The starting design is a nanobody (VHH) set against an NADH:ubiquinone oxidoreductase 30 kDa subunit domain-containing protein from an Anaerolineae bacterium.

Target sequence: MSIPSTAENSTVLACDLTAIEMEQREQHIMETKRLFSLVQEARELPDGYALRLPNDTDTILSTAGFIVQERKCCPFIHFALELEAENGPLWLRLTGRDGVKPVLQAEFGEHL

Starting nanobody: QVQLVETGGGLVQAGGSLRLSCATSGFTLGNYRMGWYRQAPGKERELVASIGRYGFTKYADSVKGRFTISRDNAKNTISLEMNSLKPDDTAVYYCNIILLATGIPTNWGQGTQVTVSS

A model of the two together, with the target as the first chain:
């Protein structure tokens, strides 16, 4: 018995952790959880969410590291890392086509 | 073949503790949100707790602070630690896969009985 795809009309948005190198998967999971625990504000967008994070060096690097790995397993997400000028905030933007917002809500909803 | 096998149920007095385990096989556990549901006699199955790919959890209000869901992808296991059990927690407990895009629960195990005596 297989796991069904999305129930309605065969549109599939699914992430595949095995697209990440095996040695890096557990670290990616741990670092993603840590990164999202630092979210200061979430804004809903028409096509996703924008997450405000601390703008320190370690958090900027962690955000970039998250994008490096997450785009491998969830290629349907558009990622943006934005650092506003004048020591302004760090934003992680997660957007995409129809269906991406429910996926993001189901995975990260505690922080959205 | 996808398999989910619940263990760890039993009879316990009110105020006691149990730890349920769900052994998984036939799929990549790390790709999915996983849930524990329960069904008391004459009632519909209800969500108890769920856990996402990155360990973010949701709990039914009736179990918050008492139950803890966890996952161990390397051991292909989902667990539910149940503390401060009440007679109202008496039910068959099922683990399952929750489809990410729809929230639809699927691929149920056989269930394990939890009975809490007063």
């Amino acid at each position: 018995m297989s796991i069904p795809s999305t129930a309605e009309n065969s549109t599939v948005l699914a992430c595949d952790l095995t697209a990440i190198e095996m040695e890096q998967r557990e670290q990616h999971i741990m670092e993603t959880k840590r990164l999202f625990s630092l979210v200061q504000e979430a804004r809903e967008l028409p096509d996703g969410y924008a997450l405000r994070l601390p703008n320190d060096t370690d958090t900027i690097l962690s955000t970039a590291g998250f994008i490096v790995q997450e785009r491998k397993c969830c290629p349907f997400i558009h990622f943006a890392l934005e650092l506003e000028a004048e020591n302004g905030p760090l934003w992680l933007r997660l957007t995409g086509r129809d269906g991406v917002k429910p996926v993001l809500q189901a995975e990260f909803g505690e922080h959205l | 073949q996808v398999q989910l096998v619940e263990t760890g149920g039993g009879l316990v007095q009110a105020g006691g503790s149990l730890r349920l385990s769900c052994a998984t096989s036939g799929f990549t556990l790390g790709n999915y949100r996983m849930g524990w549901y329960r069904q008391a006699p004459g009632k519909e199955r209800e969500l108890v707790a769920s856990i996402g790919r990155y360990g973010f959890t949701k709990y039914a209000d009736s179990v918050k602070g008492r139950f803890t869901i966890s996952r161990d992808n390397a051991k292909n296991t989902i667990s539910l630690e149940m503390n401060s059990l009440k007679p109202d927690d008496t039910a068959v407990y099922y683990c399952n896969i929750i489809l990410l895009a729809t929230g639809i629960p699927t691929n149920w195990g056989q269930g394990t009985q939890v009975t809490v005596s007063s």

Residues are numbered sequentially along each chain, not by an antibody scheme. Every structure and binding outcome here is computed, and none is measured.

The nanobody's CDR2 lies against the target's helices, with Arg53 reaching the target's Glu70 and Glu107, and Tyr54 and Phe56 packing beside the target's Phe108. From CDR1, Asn31 meets the target loop at Asp16. The target's N-terminal tail runs past binder Val2, Phe27, Tyr32, Ile97 and Asn107, all of which touch its Ile3. Each variant is compared with the template, the best design up to that point.

## Variant 1: I98L

The predicted affinity conferred by I98L trails that of the template. Ile98, in CDR3, has no steady target contact, and leucine only grazes the target's Ala106. Binder Arg33 and Thr57 gain contacts, but Thr106 and Asn107 lose their packing on the target's Pro4 and Ile3. Moving the side chain's branch point may reshape CDR3 and loosen its hold on the tail.

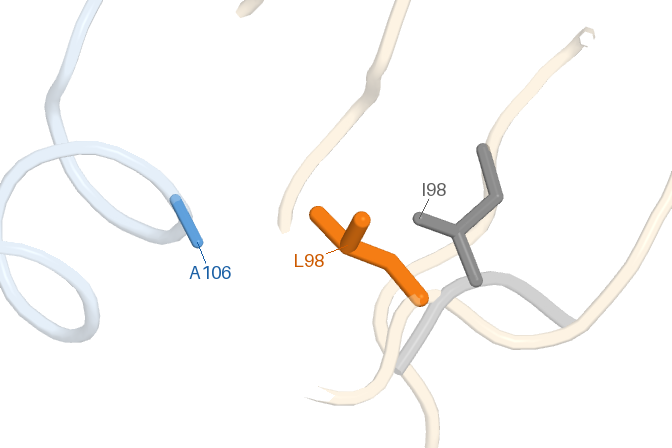
I98L beside target Ala106, with the old side chain gray, the new one orange and target residues blue. Throughout, dashed lines are the polar contacts of just the one model drawn; a bond that most other predictions lack is treated as absent in the text.

## Variant 2: Y54N

The Y54N variant's predicted affinity falls sharply. In CDR2, Tyr54 hydrogen-bonds to the target's His28 and Glu70 and packs against both, as well as Ile29, Thr32 and Phe108. With asparagine, the binder cannot be placed reliably. A short amide presumably cannot supply the ring's surface or the hydroxyl's reach.

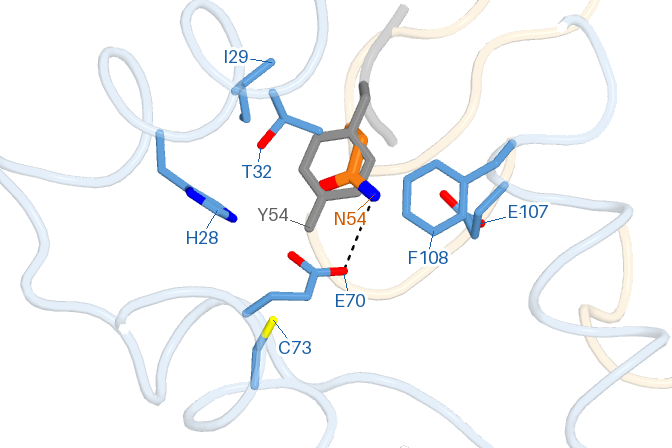
Y54N among target His28, Ile29, Thr32, Glu70 and Phe108.

## Variant 3: F27R

In this binder, F27R reduces predicted binding. CDR1's Phe27 rests on the target's Ile3, whereas arginine finds no lasting partner. Binder Thr106 also leaves the target's Pro4, and new contacts from CDR2 to the target's Leu17 and Glu110 do not compensate. A charged side chain seems a poor neighbor for this nonpolar part of the tail.

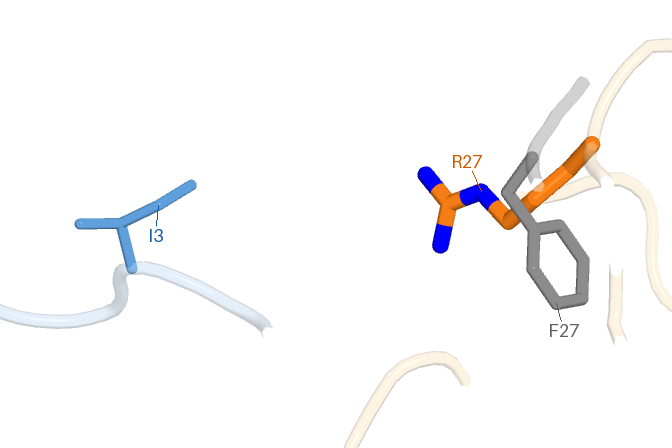
F27R near target Ile3.

## Variant 4: G52S

The G52S variant shows essentially unchanged binding in the model. Gly52, in CDR2, brushes the target's Glu107, and serine brushes Ala106 as well. Next door, binder Arg53 loses its backbone hydrogen bond to Glu107. There appears to be room for a small side chain but little to gain, so the template keeps glycine.

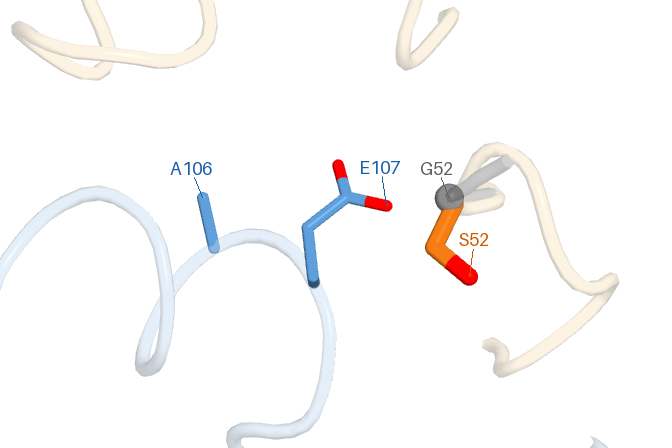
G52S beside target Ala106 and Glu107.

## Variant 5: I97L

The affinity computed for I97L lies far below the template's. Ile97, at the base of CDR3, packs on the target's Ile3, and the leucine variant yields no dependable pose. The two side chains are isomers, so hydrophobicity hardly explains this. Isoleucine's beta-branched shape may support the loop or fit the tail, though the contacts cannot settle it.

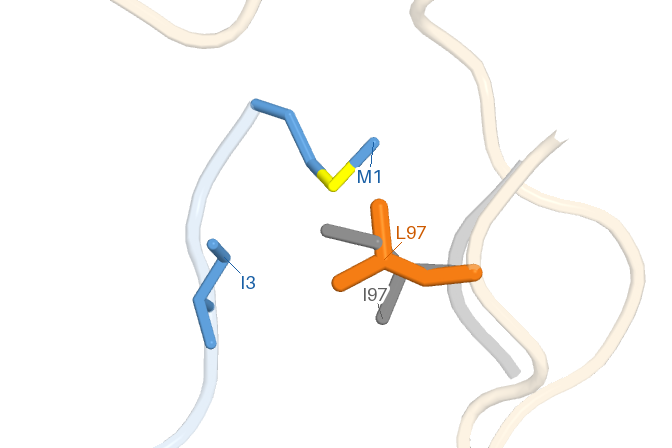
I97L near target Met1 and Ile3.

## Variant 6: T28V

The T28V variant's predicted affinity holds roughly steady. Swapping a hydroxyl for a methyl turns this CDR1 residue's glancing contact with the target's Thr18 into proper packing. That small patch apparently adds little, and the mutation is not kept.

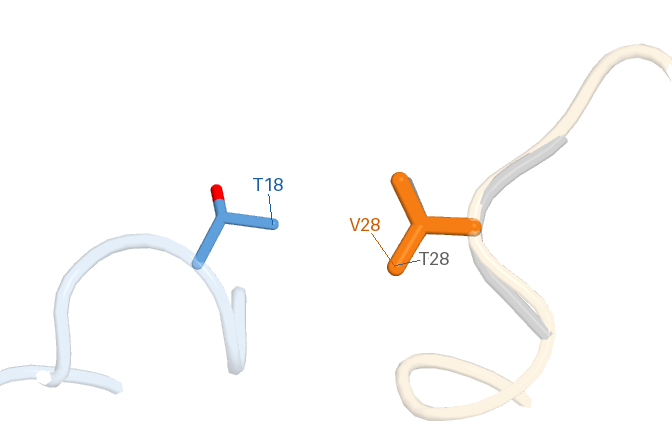
T28V beside target Thr18.

## Variant 7: G55N

G55N boosts this binder's predicted binding. Gly55, in CDR2, scarcely meets the target's Lys33, while Asn55 hydrogen-bonds to it through the binder's backbone. Asparagine tolerates many of the turn conformations open to glycine, so it may steady the loop with that backbone group well placed. This variant becomes the template.

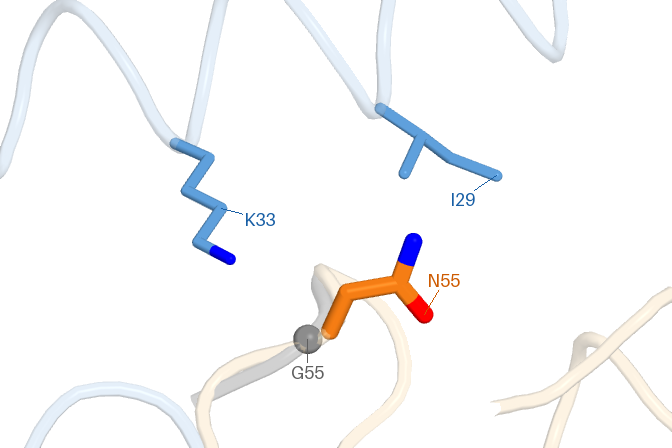
G55N with target Ile29 and Lys33.

## Variant 8: Y54W

The Y54W variant shows greatly reduced binding in the prediction. In the new template, Tyr54 packs on the target's Ile29, Thr32 and Phe108 and hydrogen-bonds to Glu70. Tryptophan leaves the complex without a credible arrangement. Aromatic character alone seems insufficient, perhaps because the indole is bulkier and has no hydroxyl to offer Glu70.

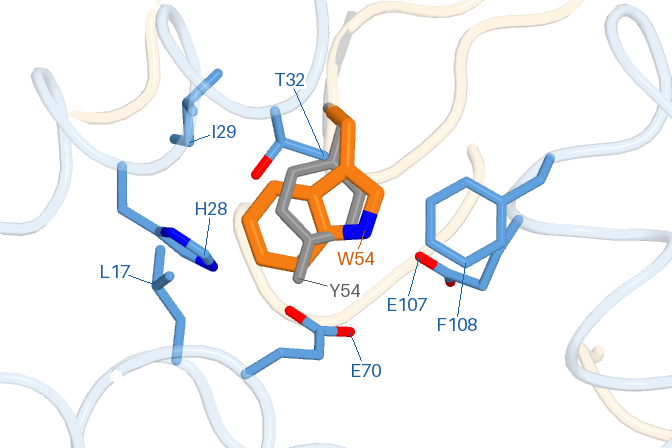
Y54W among target Ile29, Thr32, Glu70 and Phe108.

## Variant 9: L100I

The predicted affinity with L100I about equals the template's. CDR3's Leu100 packs on the target's Ala106 and Glu107, and isoleucine keeps only Ala106. Either aliphatic shape seems adequate against this helix, and leucine stays.

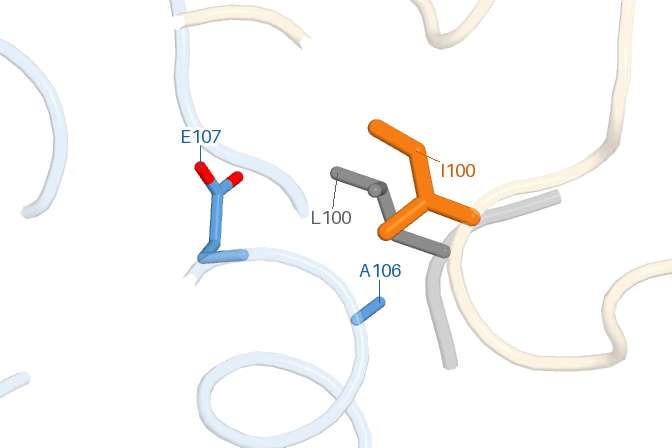
L100I against target Ala106 and Glu107.

## Variant 10: N31K

The N31K variant's modelled affinity drops steeply. CDR1's Asn31 packs on the target's Asp16 and hydrogen-bonds both to it and to the backbone of Leu17. Lysine might look a natural partner for aspartate, yet no convincing pose emerges. It is probably too long to reproduce the amide's close-range bonds.

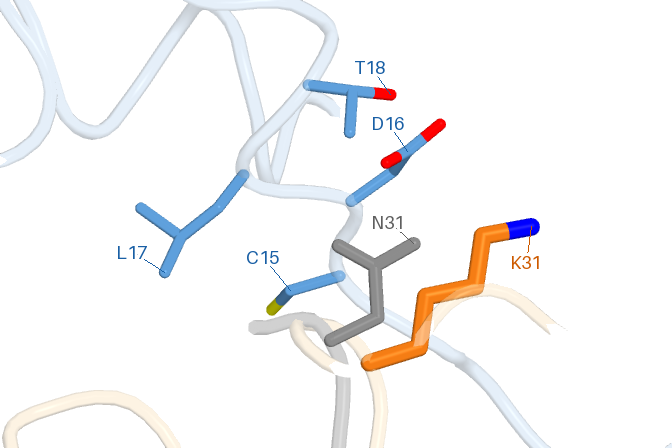
N31K beside target Cys15, Asp16, Leu17 and Thr18.

## Variant 11: R53G

Here R53G severely weakens predicted binding. CDR2's Arg53 forms salt bridges with the target's Glu70 and Glu107, packs on Cys15 and Glu107, and bonds to Glu107 through its own backbone. Glycine gives all this up for a faint touch on the target's Ile29. A new hydrogen bond from framework Asn73 to the target's Glu26 does not rescue it, suggesting that the acidic patch needs its long, positive partner.

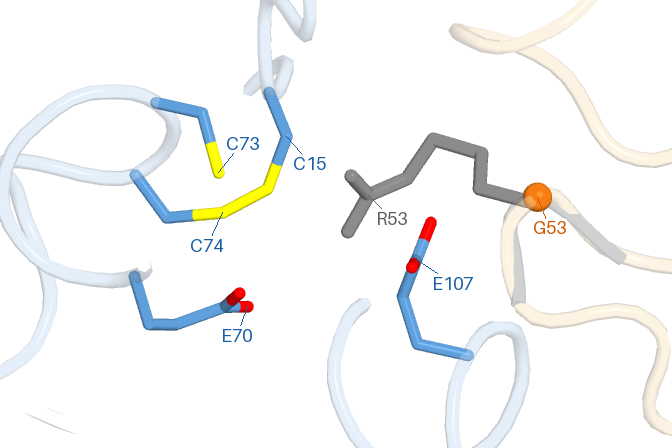
R53G with target Cys15, Glu70 and Glu107.

## Variant 12: R33S

The R33S variant is predicted to bind less well. In this template, CDR1's Arg33 only skims the target's Ala106. Serine gains a hydrogen bond to the target's Glu107, but the binder shifts. Its Asn31 trades the bonds to target Asp16 and Leu17 for packing on Leu17 and Thr18, while its Tyr32 takes up Asp16. Arginine may therefore help set the binder's orientation despite making little contact.

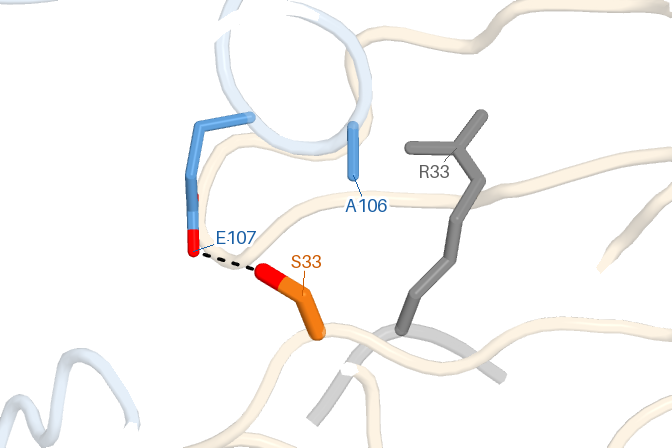
R33S near target Ala106 and Glu107.

## Variant 13: Y54R

The expected affinity with Y54R falls well short of the template's. Arginine could in principle pair with the target's Glu70, as the tyrosine hydroxyl does, but the binder finds no settled placement. A flexible, charged chain is probably a poor substitute for the ring against the target's Ile29, Thr32 and Phe108.

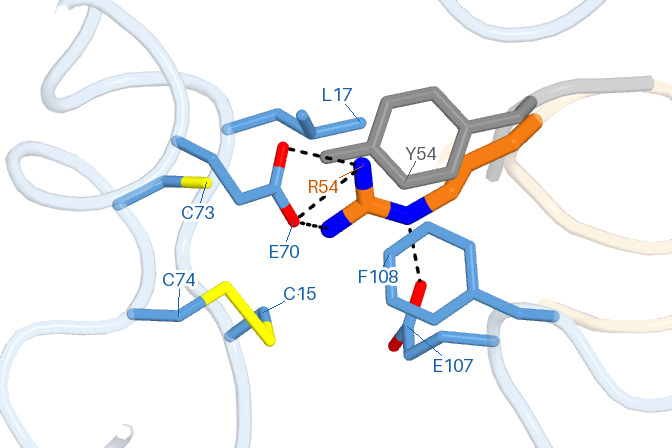
Y54R with target Leu17, Glu70, Glu107 and Phe108.

## Variant 14: Y54D

The Y54D variant's computed affinity decreases drastically, and no trustworthy pose is found. Aspartate removes the ring that packs on the target's Ile29, Thr32 and Phe108 and would bring negative charge toward Glu70. Since neutral and positive replacements also fare badly, the likely common cause is the loss of tyrosine's particular fit.

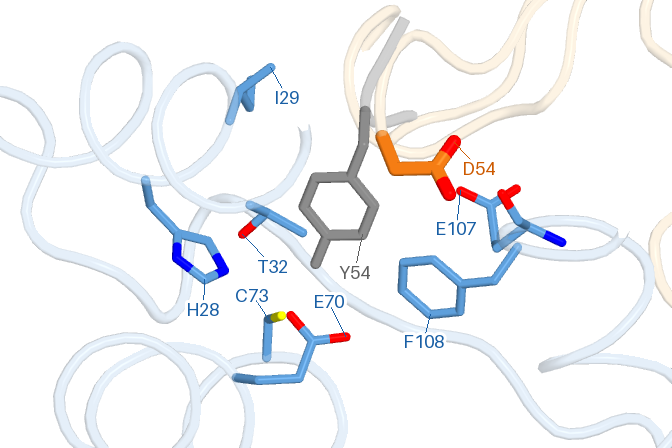
Y54D, laid onto the earlier design's pose, among target Ile29, Thr32, Glu70 and Phe108.

## Variant 15: N31E

In the model, N31E cuts binding heavily. Asn31's bonds to the target's Asp16 and Leu17 backbone give way to an unresolved pose. Repulsion from Asp16 may contribute, but lysine does poorly too, which points to a need for a short, neutral side chain that can both donate and accept hydrogen bonds.

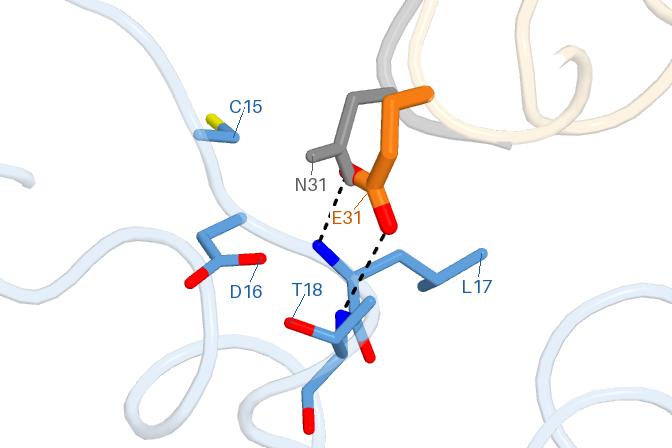
N31E beside target Cys15, Asp16, Leu17 and Thr18.

## Variant 16: F56R

The F56R variant shows much poorer predicted binding. CDR2's Phe56 nestles among the target's Lys33, Phe36, Phe108 and His111, and with arginine the docking becomes uncertain. This largely aromatic site probably favors a flat, nonpolar ring, and a positive charge near Lys33 may add to the cost.

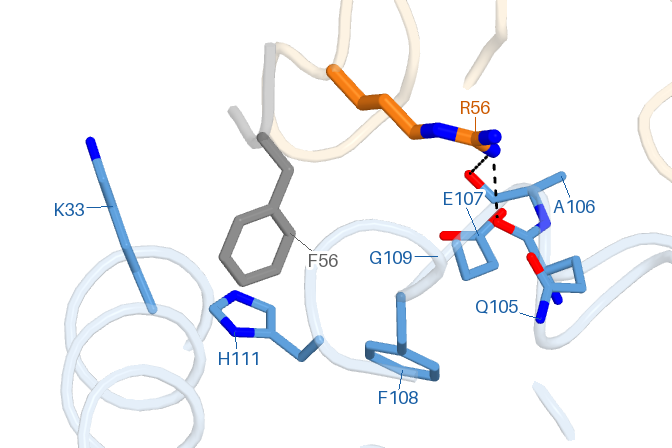
F56R with target Lys33, Phe108 and His111.

## Variant 17: A101V

The predicted affinity conferred by A101V exceeds that of the template. Ala101, in CDR3, hardly reaches the target's Pro102, while valine packs against it, plausibly burying more nonpolar surface on the proline ring. Framework Asn73 also gains a hydrogen bond to the target's Glu26, though that bond appears with R53G too and does not by itself signal improvement. The mutation is kept.

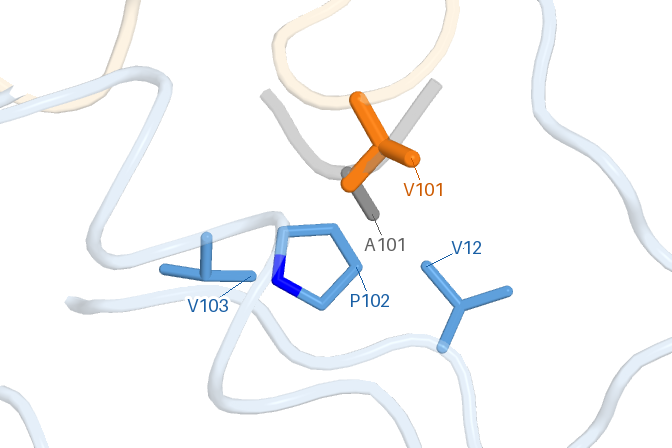
A101V with target Val12, Pro102 and Val103.

## What this target wants

The best design carries G55N and A101V. It is predicted to bind far better than the starting nanobody, although confidence in its modelled interface is only moderate.

Final nanobody: QVQLVETGGGLVQAGGSLRLSCATSGFTLGNYRMGWYRQAPGKERELVASIGRYNFTKYADSVKGRFTISRDNAKNTISLEMNSLKPDDTAVYYCNIILLVTGIPTNWGQGTQVTVSS

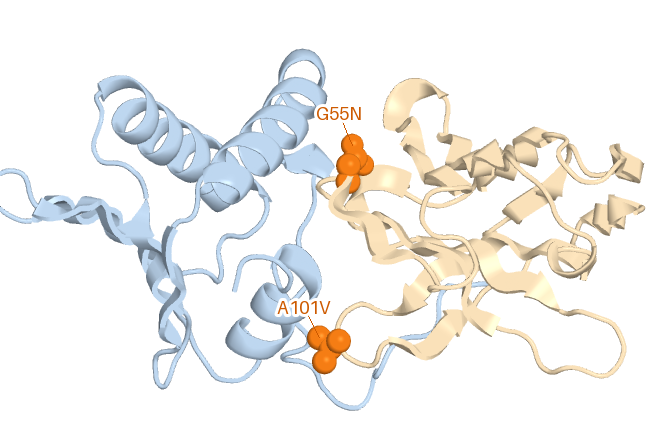
The final complex, with the target pale blue, the binder pale orange and the side chains that differ from the start as orange spheres.

The predictions favor a CDR2 with a long, positive Arg53 facing the target's acidic patch at Glu107, a Tyr54 that combines ring packing with a hydrogen bond to the target's Glu70, and a nonpolar, aromatic Phe56 against the target's Phe36 and Phe108. In CDR1 they favor the compact amide of Asn31 at the target's Asp16, and the retention of Arg33. The target's Ile3 appears to want hydrophobic partners, Phe27 and specifically isoleucine at binder position 97, with neighboring Ile98 also best left alone.

The predicted gains come where a tiny side chain was barely in contact: Asn55 by the target's Lys33 and Val101 on its Pro102. Binder positions 28, 52 and 100 accept the conservative changes tried, without benefit. The models argue against charge at binder positions 27, 31, 54 and 56, against shortening Arg33 or Arg53, and against assuming that a similar side chain can stand in for Tyr54 or Ile97.